# Antibody substitutions at the surface of a putative quinol monooxygenase

The target is a putative quinol monooxygenase from Actinomycetes, possibly a single domain of it. Its site combines a helical surface with an adjoining strand rich in charged side chains. The binder is an antibody Fv with a heavy chain (HC) and a light chain (LC). All structures and binding effects are estimates from structure prediction, not measurements.

Target sequence: MSYVVRATWTSTADSVDVIGEVLRELAPLSRQEPGNELYVVHQEPNQPLVFHLFEVYTDEEAYRAHGESDHFQRLAVEKAIPILKSREREFHLTLDF

Starting design: VH: EVQLVESGGGLVQPGGSLRLSCAASGFTNGDVYMDWVRQAPGKGLEWVADVHVLKLEPIYNQRFKGRFTLSVDRSKNTLYLQMNSLRAEDTAVYYCARGDPFTDILAYWGQGTLVTVSS VL: DIQMTQSPSSLSASVGDRVTITCKASQDIRSYLAWYQQKPGKAPKLLIYSAALLQTGVPSRFSGSGSGTDFTLTISSLQPEDFATYYCQQKYDYPLTFGQGTKVEIK

Numbering is sequential along each chain, and residues without an HC or LC label belong to the target. The helical part of the site runs from Glu60 to Ile81, a loop supplies Pro82 and Leu84, and strands contribute Tyr3, Arg87 through Phe91, and Leu93. Each trial modifies the best design so far, called the template.

## Trial 1: HC F102R, LC R30I/Y32L

HC Phe102 lies against Tyr63, Arg64, Gly67 and Glu68, and its backbone hydrogen-bonds to Tyr63 and Arg89. LC Arg30 and LC Tyr32 engage Glu90 by a salt bridge and a hydrogen bond, respectively. The combination is predicted to be strongly deleterious, and no reliable complex emerges. Losing an aromatic anchor and both partners of Glu90 plausibly explains this, although their shares cannot be separated.

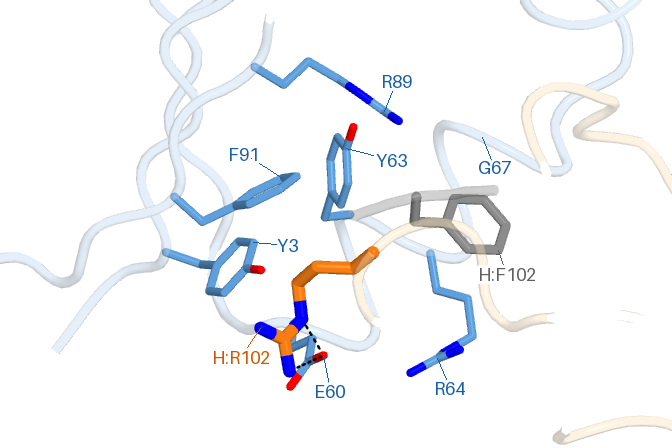
HC F102R near Tyr63, Arg64 and Arg89, with the old side chain gray, the new one orange and target residues blue. The close-ups each come from a single predicted structure, whose polar contacts are dashed; the text follows the consensus of the predictions, so the two can differ.

## Trial 2: HC H52Y

HC His52, in CDR-H2, only grazes Ile81. Tyrosine is predicted to be beneficial and enters the template. Its ring rests against Ile81, probably covering this hydrophobic side chain better than the smaller, more polar imidazole. Elsewhere, HC Lys55 gains contact with Pro82, and LC Arg30 adds a salt bridge to Glu88.

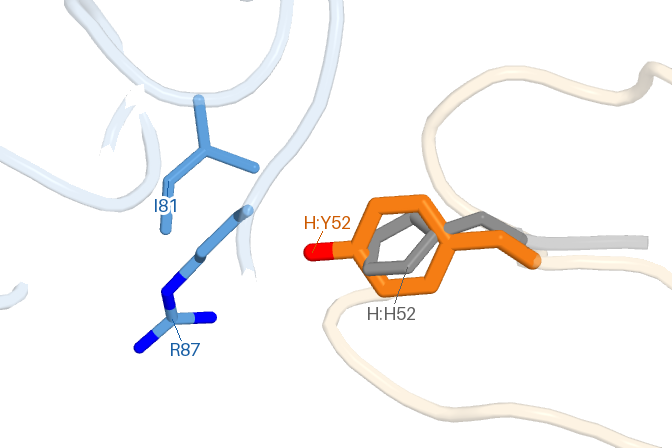
HC H52Y beside Ile81 and Arg87.

## Trial 3: HC P58I/P101Q, LC K91R

HC Pro101, in CDR-H3, now only brushes Arg89, while HC Pro58 and LC Lys91 have no persistent target contact. The predicted effect is beneficial, and all three substitutions carry forward. HC Gln101 lightly touches Gln73 and Arg89, and the other two stay off the target, so the contacts do not explain the gain.

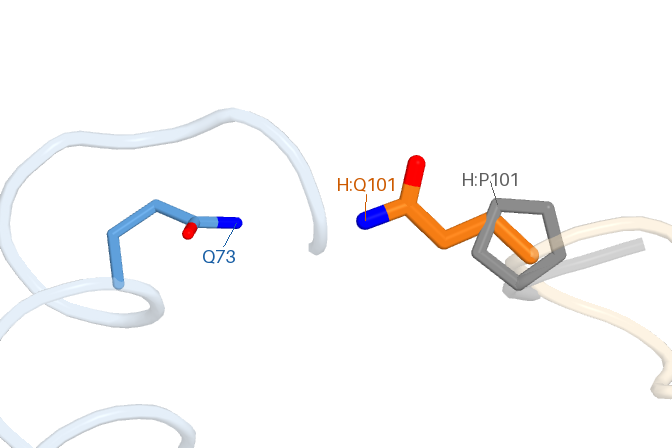
HC P101Q near Gln73.

## Trial 4: HC D31L

HC Asp31, in CDR-H1, forms a salt bridge with Arg87. Leucine alone is predicted to be strongly deleterious, leaving the binding mode uncertain. It is similar in size to aspartate but cannot pair with arginine, which suggests that the charge matters here.

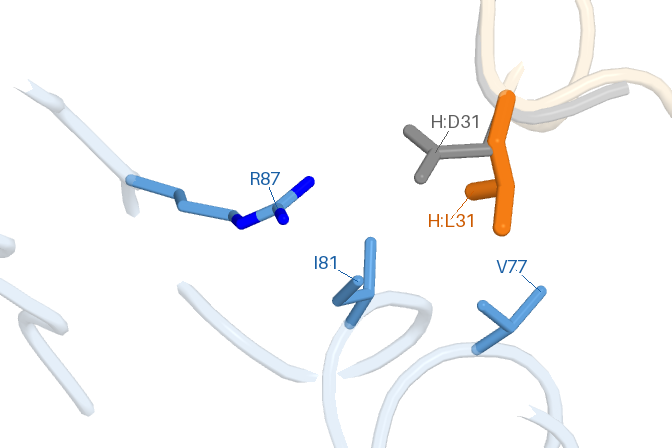
HC D31L, with the designs superposed, near Val77, Ile81 and Arg87.

## Trial 5: HC N29L/D104Y, LC R30K

HC Asn29 hydrogen-bonds to Gln73 and lies against Val77. HC Asp104 pairs with Arg89, and LC Arg30 with Glu90. Together, the replacements are predicted to be highly deleterious, with no dependable placement of the antibody. Lysine preserves its position's charge, so the two lost polar HC side chains are plausible, though unproven, causes.

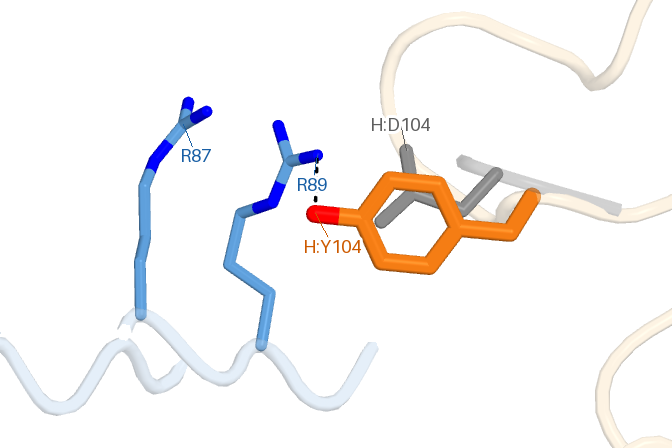
HC D104Y near Arg87 and Arg89.

## Trial 6: HC V32F, LC Y92N

Neither HC Val32 nor LC Tyr92 touches the target consistently. The pair is predicted to be neutral and is not retained. The new residues also stay clear of the target, which probably accounts for the tolerance. The hydrogen bond from LC Tyr32 moves from Glu90 to the backbone of Arg89.

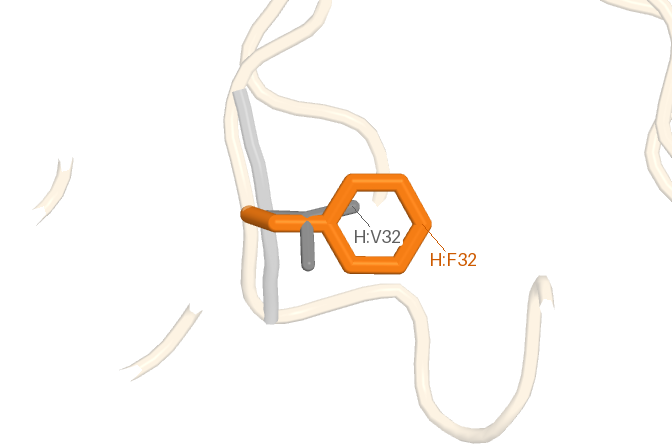
Close-up of HC V32F, with no target residue near enough to draw.

## Trial 7: HC D104L, LC R30Y/Y32F

HC Asp104 forms a salt bridge with Arg89, while LC Arg30 and LC Tyr32 make polar contacts with Glu90. A strongly deleterious effect is predicted, and the antibody shifts. HC Leu104 leaves the target, LC Tyr30 skims Leu93, and LC Phe32 settles against Tyr3 and Phe91. HC Asp31 also loses Arg87. Hydrophobic contacts apparently cannot replace the polar pairings that align the antibody with this strand.

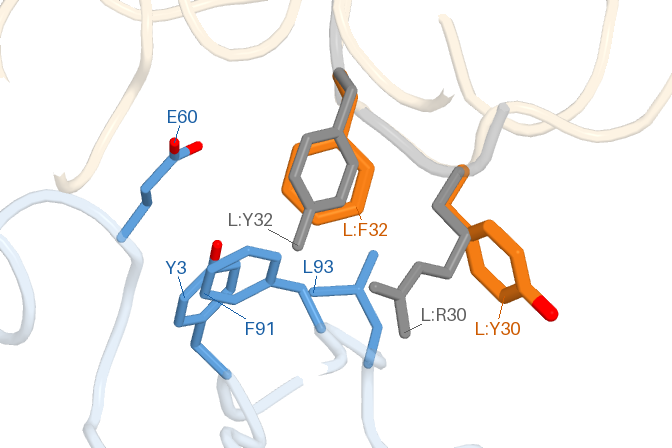
LC R30Y/Y32F, with the designs superposed, near Tyr3, Glu60, Phe91 and Leu93.

## Trial 8: HC K55P/F102I

HC Lys55 touches Pro82 and hydrogen-bonds to the Leu84 backbone, while HC Phe102 covers the helix around Tyr63. The pair is predicted to be severely deleterious, and its docking is unresolved. Proline cannot donate a hydrogen bond and isoleucine lacks a flat ring, so either could be responsible.

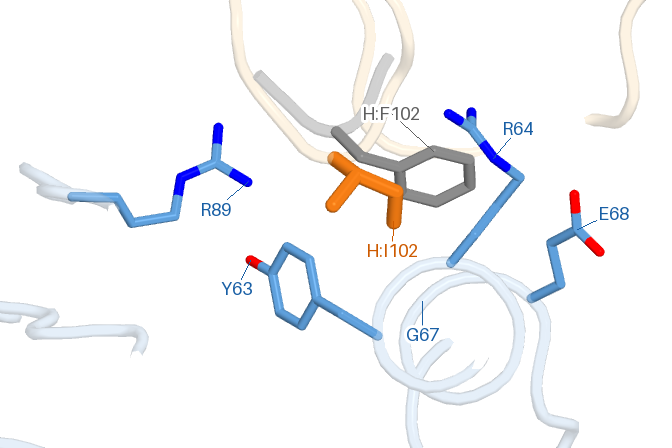
HC F102I near Tyr63, Arg64, Gly67, Glu68 and Arg89.

## Trial 9: HC L54R, LC Y32L

HC Leu54 rests against Ile81, and LC Tyr32 lies along Glu90 and hydrogen-bonds to it. The prediction is strongly deleterious, without a trustworthy complex. A charge beside hydrophobic Ile81 may be costly, as may losing the tyrosine's ring and hydroxyl.

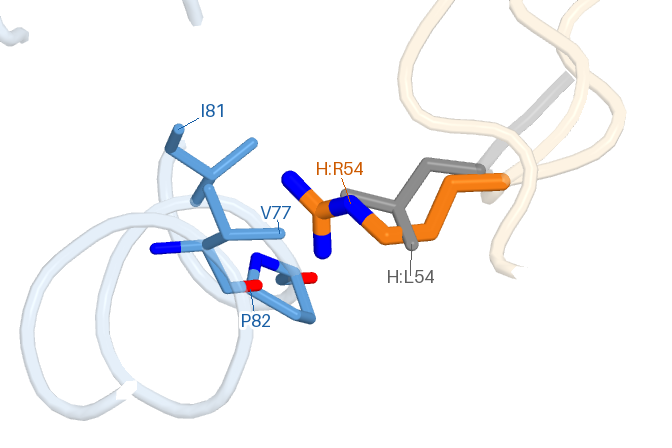
HC L54R, with the designs superposed, near Val77, Ile81 and Pro82.

## Trial 10: HC K55L, LC Y32R/S50V

HC Lys55 engages Pro82 and the Leu84 backbone, LC Tyr32 engages Glu90, and LC Ser50 grazes Phe91. This set is predicted to be highly deleterious, and no clear binding mode remains. Leucine lacks the lysine's hydrogen-bonding amine. Arginine could in principle pair with Glu90, but it does not rescue this combination.

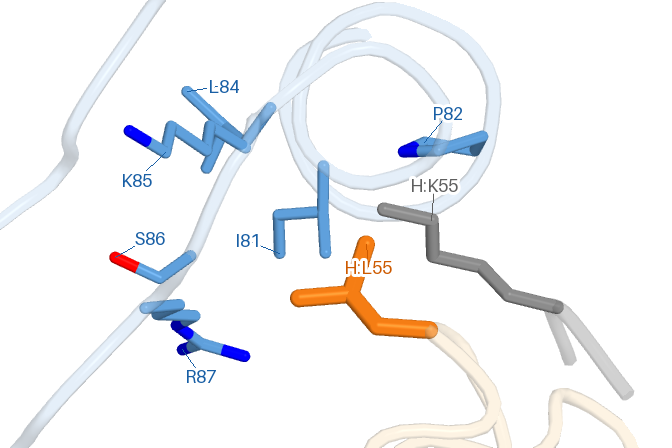
HC K55L beside Ile81, Pro82 and Leu84 through Arg87.

## Trial 11: HC G99A/I105V, LC A51G

HC Gly99 and HC Ile105, in CDR-H3, and LC Ala51, in CDR-L2, lack lasting target contacts. The substitutions are predicted to be beneficial and join the template. None touches the target persistently, but HC Gln101 gains a backbone hydrogen bond to Arg89. An indirect adjustment of CDR-H3 is a possible explanation.

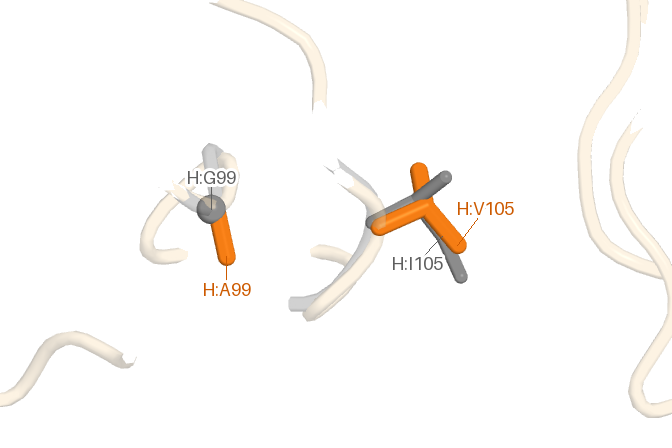
Close-up of HC G99A/I105V, with no target residue near enough to draw.

## Trial 12: HC D100G/F102V

HC Asp100 pairs with Arg64, and HC Phe102 spans Tyr63, Arg64, Gly67 and Glu68. Shrinking both is predicted to be strongly deleterious. HC Gly100 loses the target, and HC Val102 reaches only Tyr63 and Arg64, without the former backbone hydrogen bonds. HC Thr103 and HC Asp104 also release Phe91 and Arg89, suggesting that the whole loop loosens.

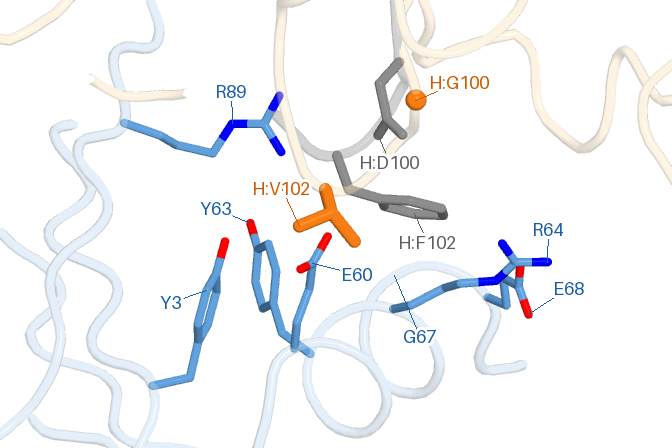
HC D100G/F102V near Tyr63, Arg64, Gly67, Glu68 and Arg89.

## Trial 13: HC Y52W/D100T, LC Y49E

HC Tyr52 contacts Ile81, and HC Asp100 pairs with Arg64. The framework residue LC Tyr49 hydrogen-bonds to Tyr3 and Glu60 and leans on Phe91. The predicted result is severely deleterious, with the antibody's position uncertain. Possible causes include the lost salt bridge, repulsion between the new glutamate and Glu60, and the bulk of tryptophan.

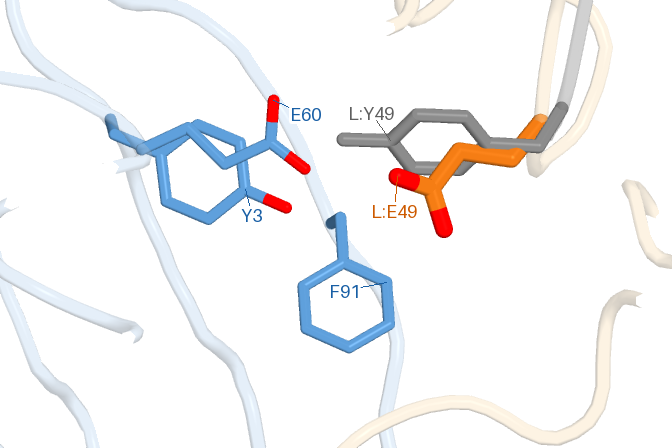
LC Y49E near Tyr3, Glu60 and Phe91.

## Trial 14: HC Y52L

The ring of HC Tyr52 lies against Ile81. On its own, leucine is predicted to be strongly deleterious. It makes no lasting target contact, HC Asn29 loses Gln73 and Val77, and LC Arg30 loses Glu88. Hydrophobicity alone seems insufficient, and the reach and shape of the ring probably matter.

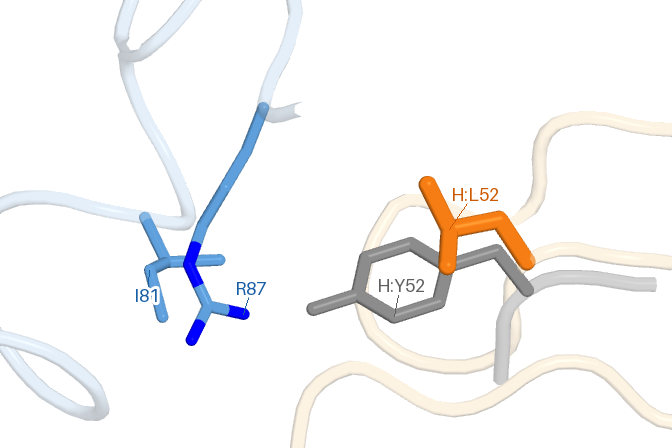
HC Y52L beside Ile81 and Arg87.

## Trial 15: HC N29Q, LC Y49M

HC Asn29 engages Gln73 and Val77, while LC Tyr49 bridges Tyr3, Glu60 and Phe91. These replacements are predicted to be highly deleterious. HC Gln29 only brushes its two partners, and LC Met49 just reaches Glu60. The longer amide may fit poorly, and methionine cannot reproduce the tyrosine's hydrogen bonds.

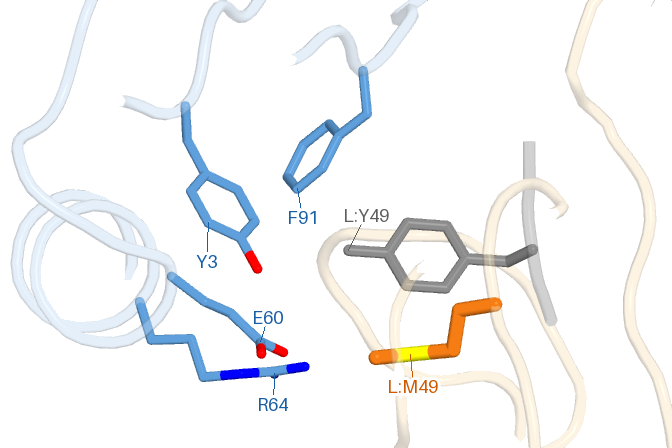
LC Y49M near Tyr3, Glu60, Arg64 and Phe91.

## Trial 16: HC Y52F/T103I

HC Tyr52 contacts Ile81, and HC Thr103 contacts Phe91. A beneficial effect is predicted, and the pair becomes part of the template. Both contacts persist, and HC Asp31 gains contact with Val77. Each substitution removes a hydroxyl next to a hydrophobic partner, which may ease burial, but neither can be credited alone.

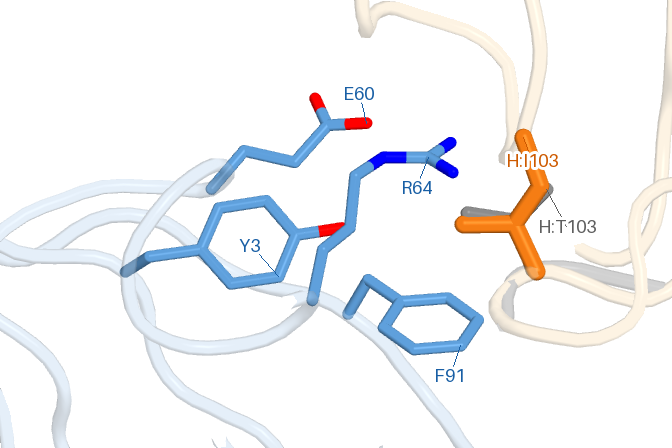
HC T103I near Tyr3, Glu60, Arg64 and Phe91.

## Trial 17: HC D31G/F102N/I103R

HC Asp31 engages Arg87 and Val77, HC Phe102 covers the helix around Tyr63, and HC Ile103 meets Phe91. The set is predicted to be strongly deleterious. HC Gly31 forfeits the salt bridge, and HC Asn102 keeps the backbone hydrogen bonds but lies against Tyr63 alone. HC Arg103 retains Phe91 and pairs with Glu60, yet sits near the like-charged Arg64. One new salt bridge apparently cannot offset these costs.

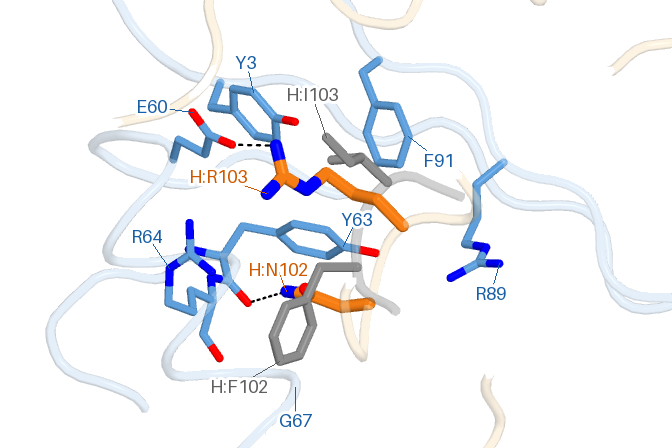
HC F102N/I103R near Glu60, Tyr63, Arg64, Arg89 and Phe91.

## Final design

The best design comes from trial 16 and carries HC H52F/P58I/G99A/P101Q/T103I/I105V and LC A51G/K91R. It is predicted to bind far better than the start, with a confidently modelled interface.

Final sequence: VH: EVQLVESGGGLVQPGGSLRLSCAASGFTNGDVYMDWVRQAPGKGLEWVADVFVLKLEIIYNQRFKGRFTLSVDRSKNTLYLQMNSLRAEDTAVYYCARADQFIDVLAYWGQGTLVTVSS VL: DIQMTQSPSSLSASVGDRVTITCKASQDIRSYLAWYQQKPGKAPKLLIYSGALLQTGVPSRFSGSGSGTDFTLTISSLQPEDFATYYCQQRYDYPLTFGQGTKVEIK

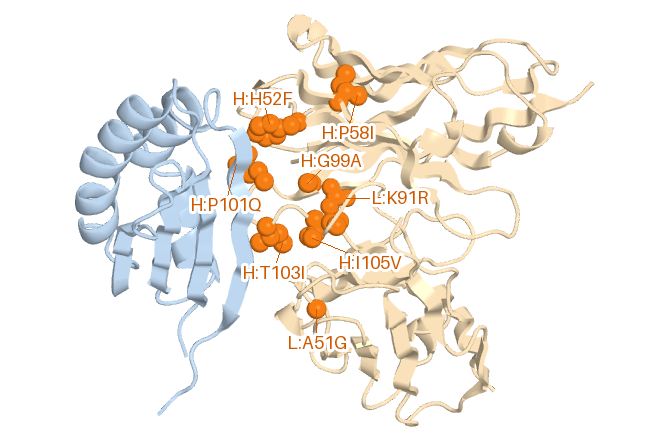
The final complex, with the target pale blue, the binder pale orange and side chains that differ from the start as orange spheres.

## What the target wants from a binder

The predictions favor matched charges along the strand and the neighboring helix: aspartates at HC 31, 100 and 104 for Arg87, Arg64 and Arg89, and arginine at LC 30 for Glu88 and Glu90. Of these, only HC Asp31 is tested in isolation.

They also favor phenylalanine or tyrosine at HC 52 against Ile81, and phenylalanine at HC 102 across the helix near Tyr63. Tyrosines at LC 32 and LC 49 combine packing with hydrogen bonds. Hydrophobic HC Leu54 covers Ile81 and Pro82, while HC Ile103 and LC Leu53 meet Phe91. HC Asn29 and HC Lys55 supply hydrogen bonds to Gln73 and the Leu84 backbone.

The changes to avoid, on these predictions, are removing salt-bridge partners and replacing interface rings with aliphatic or charged side chains, although most of that evidence comes from combined substitutions. The predicted gains come from refining hydrophobic contacts and from adjusting residues at or beyond the edge of the interface, with the charge pairs left intact.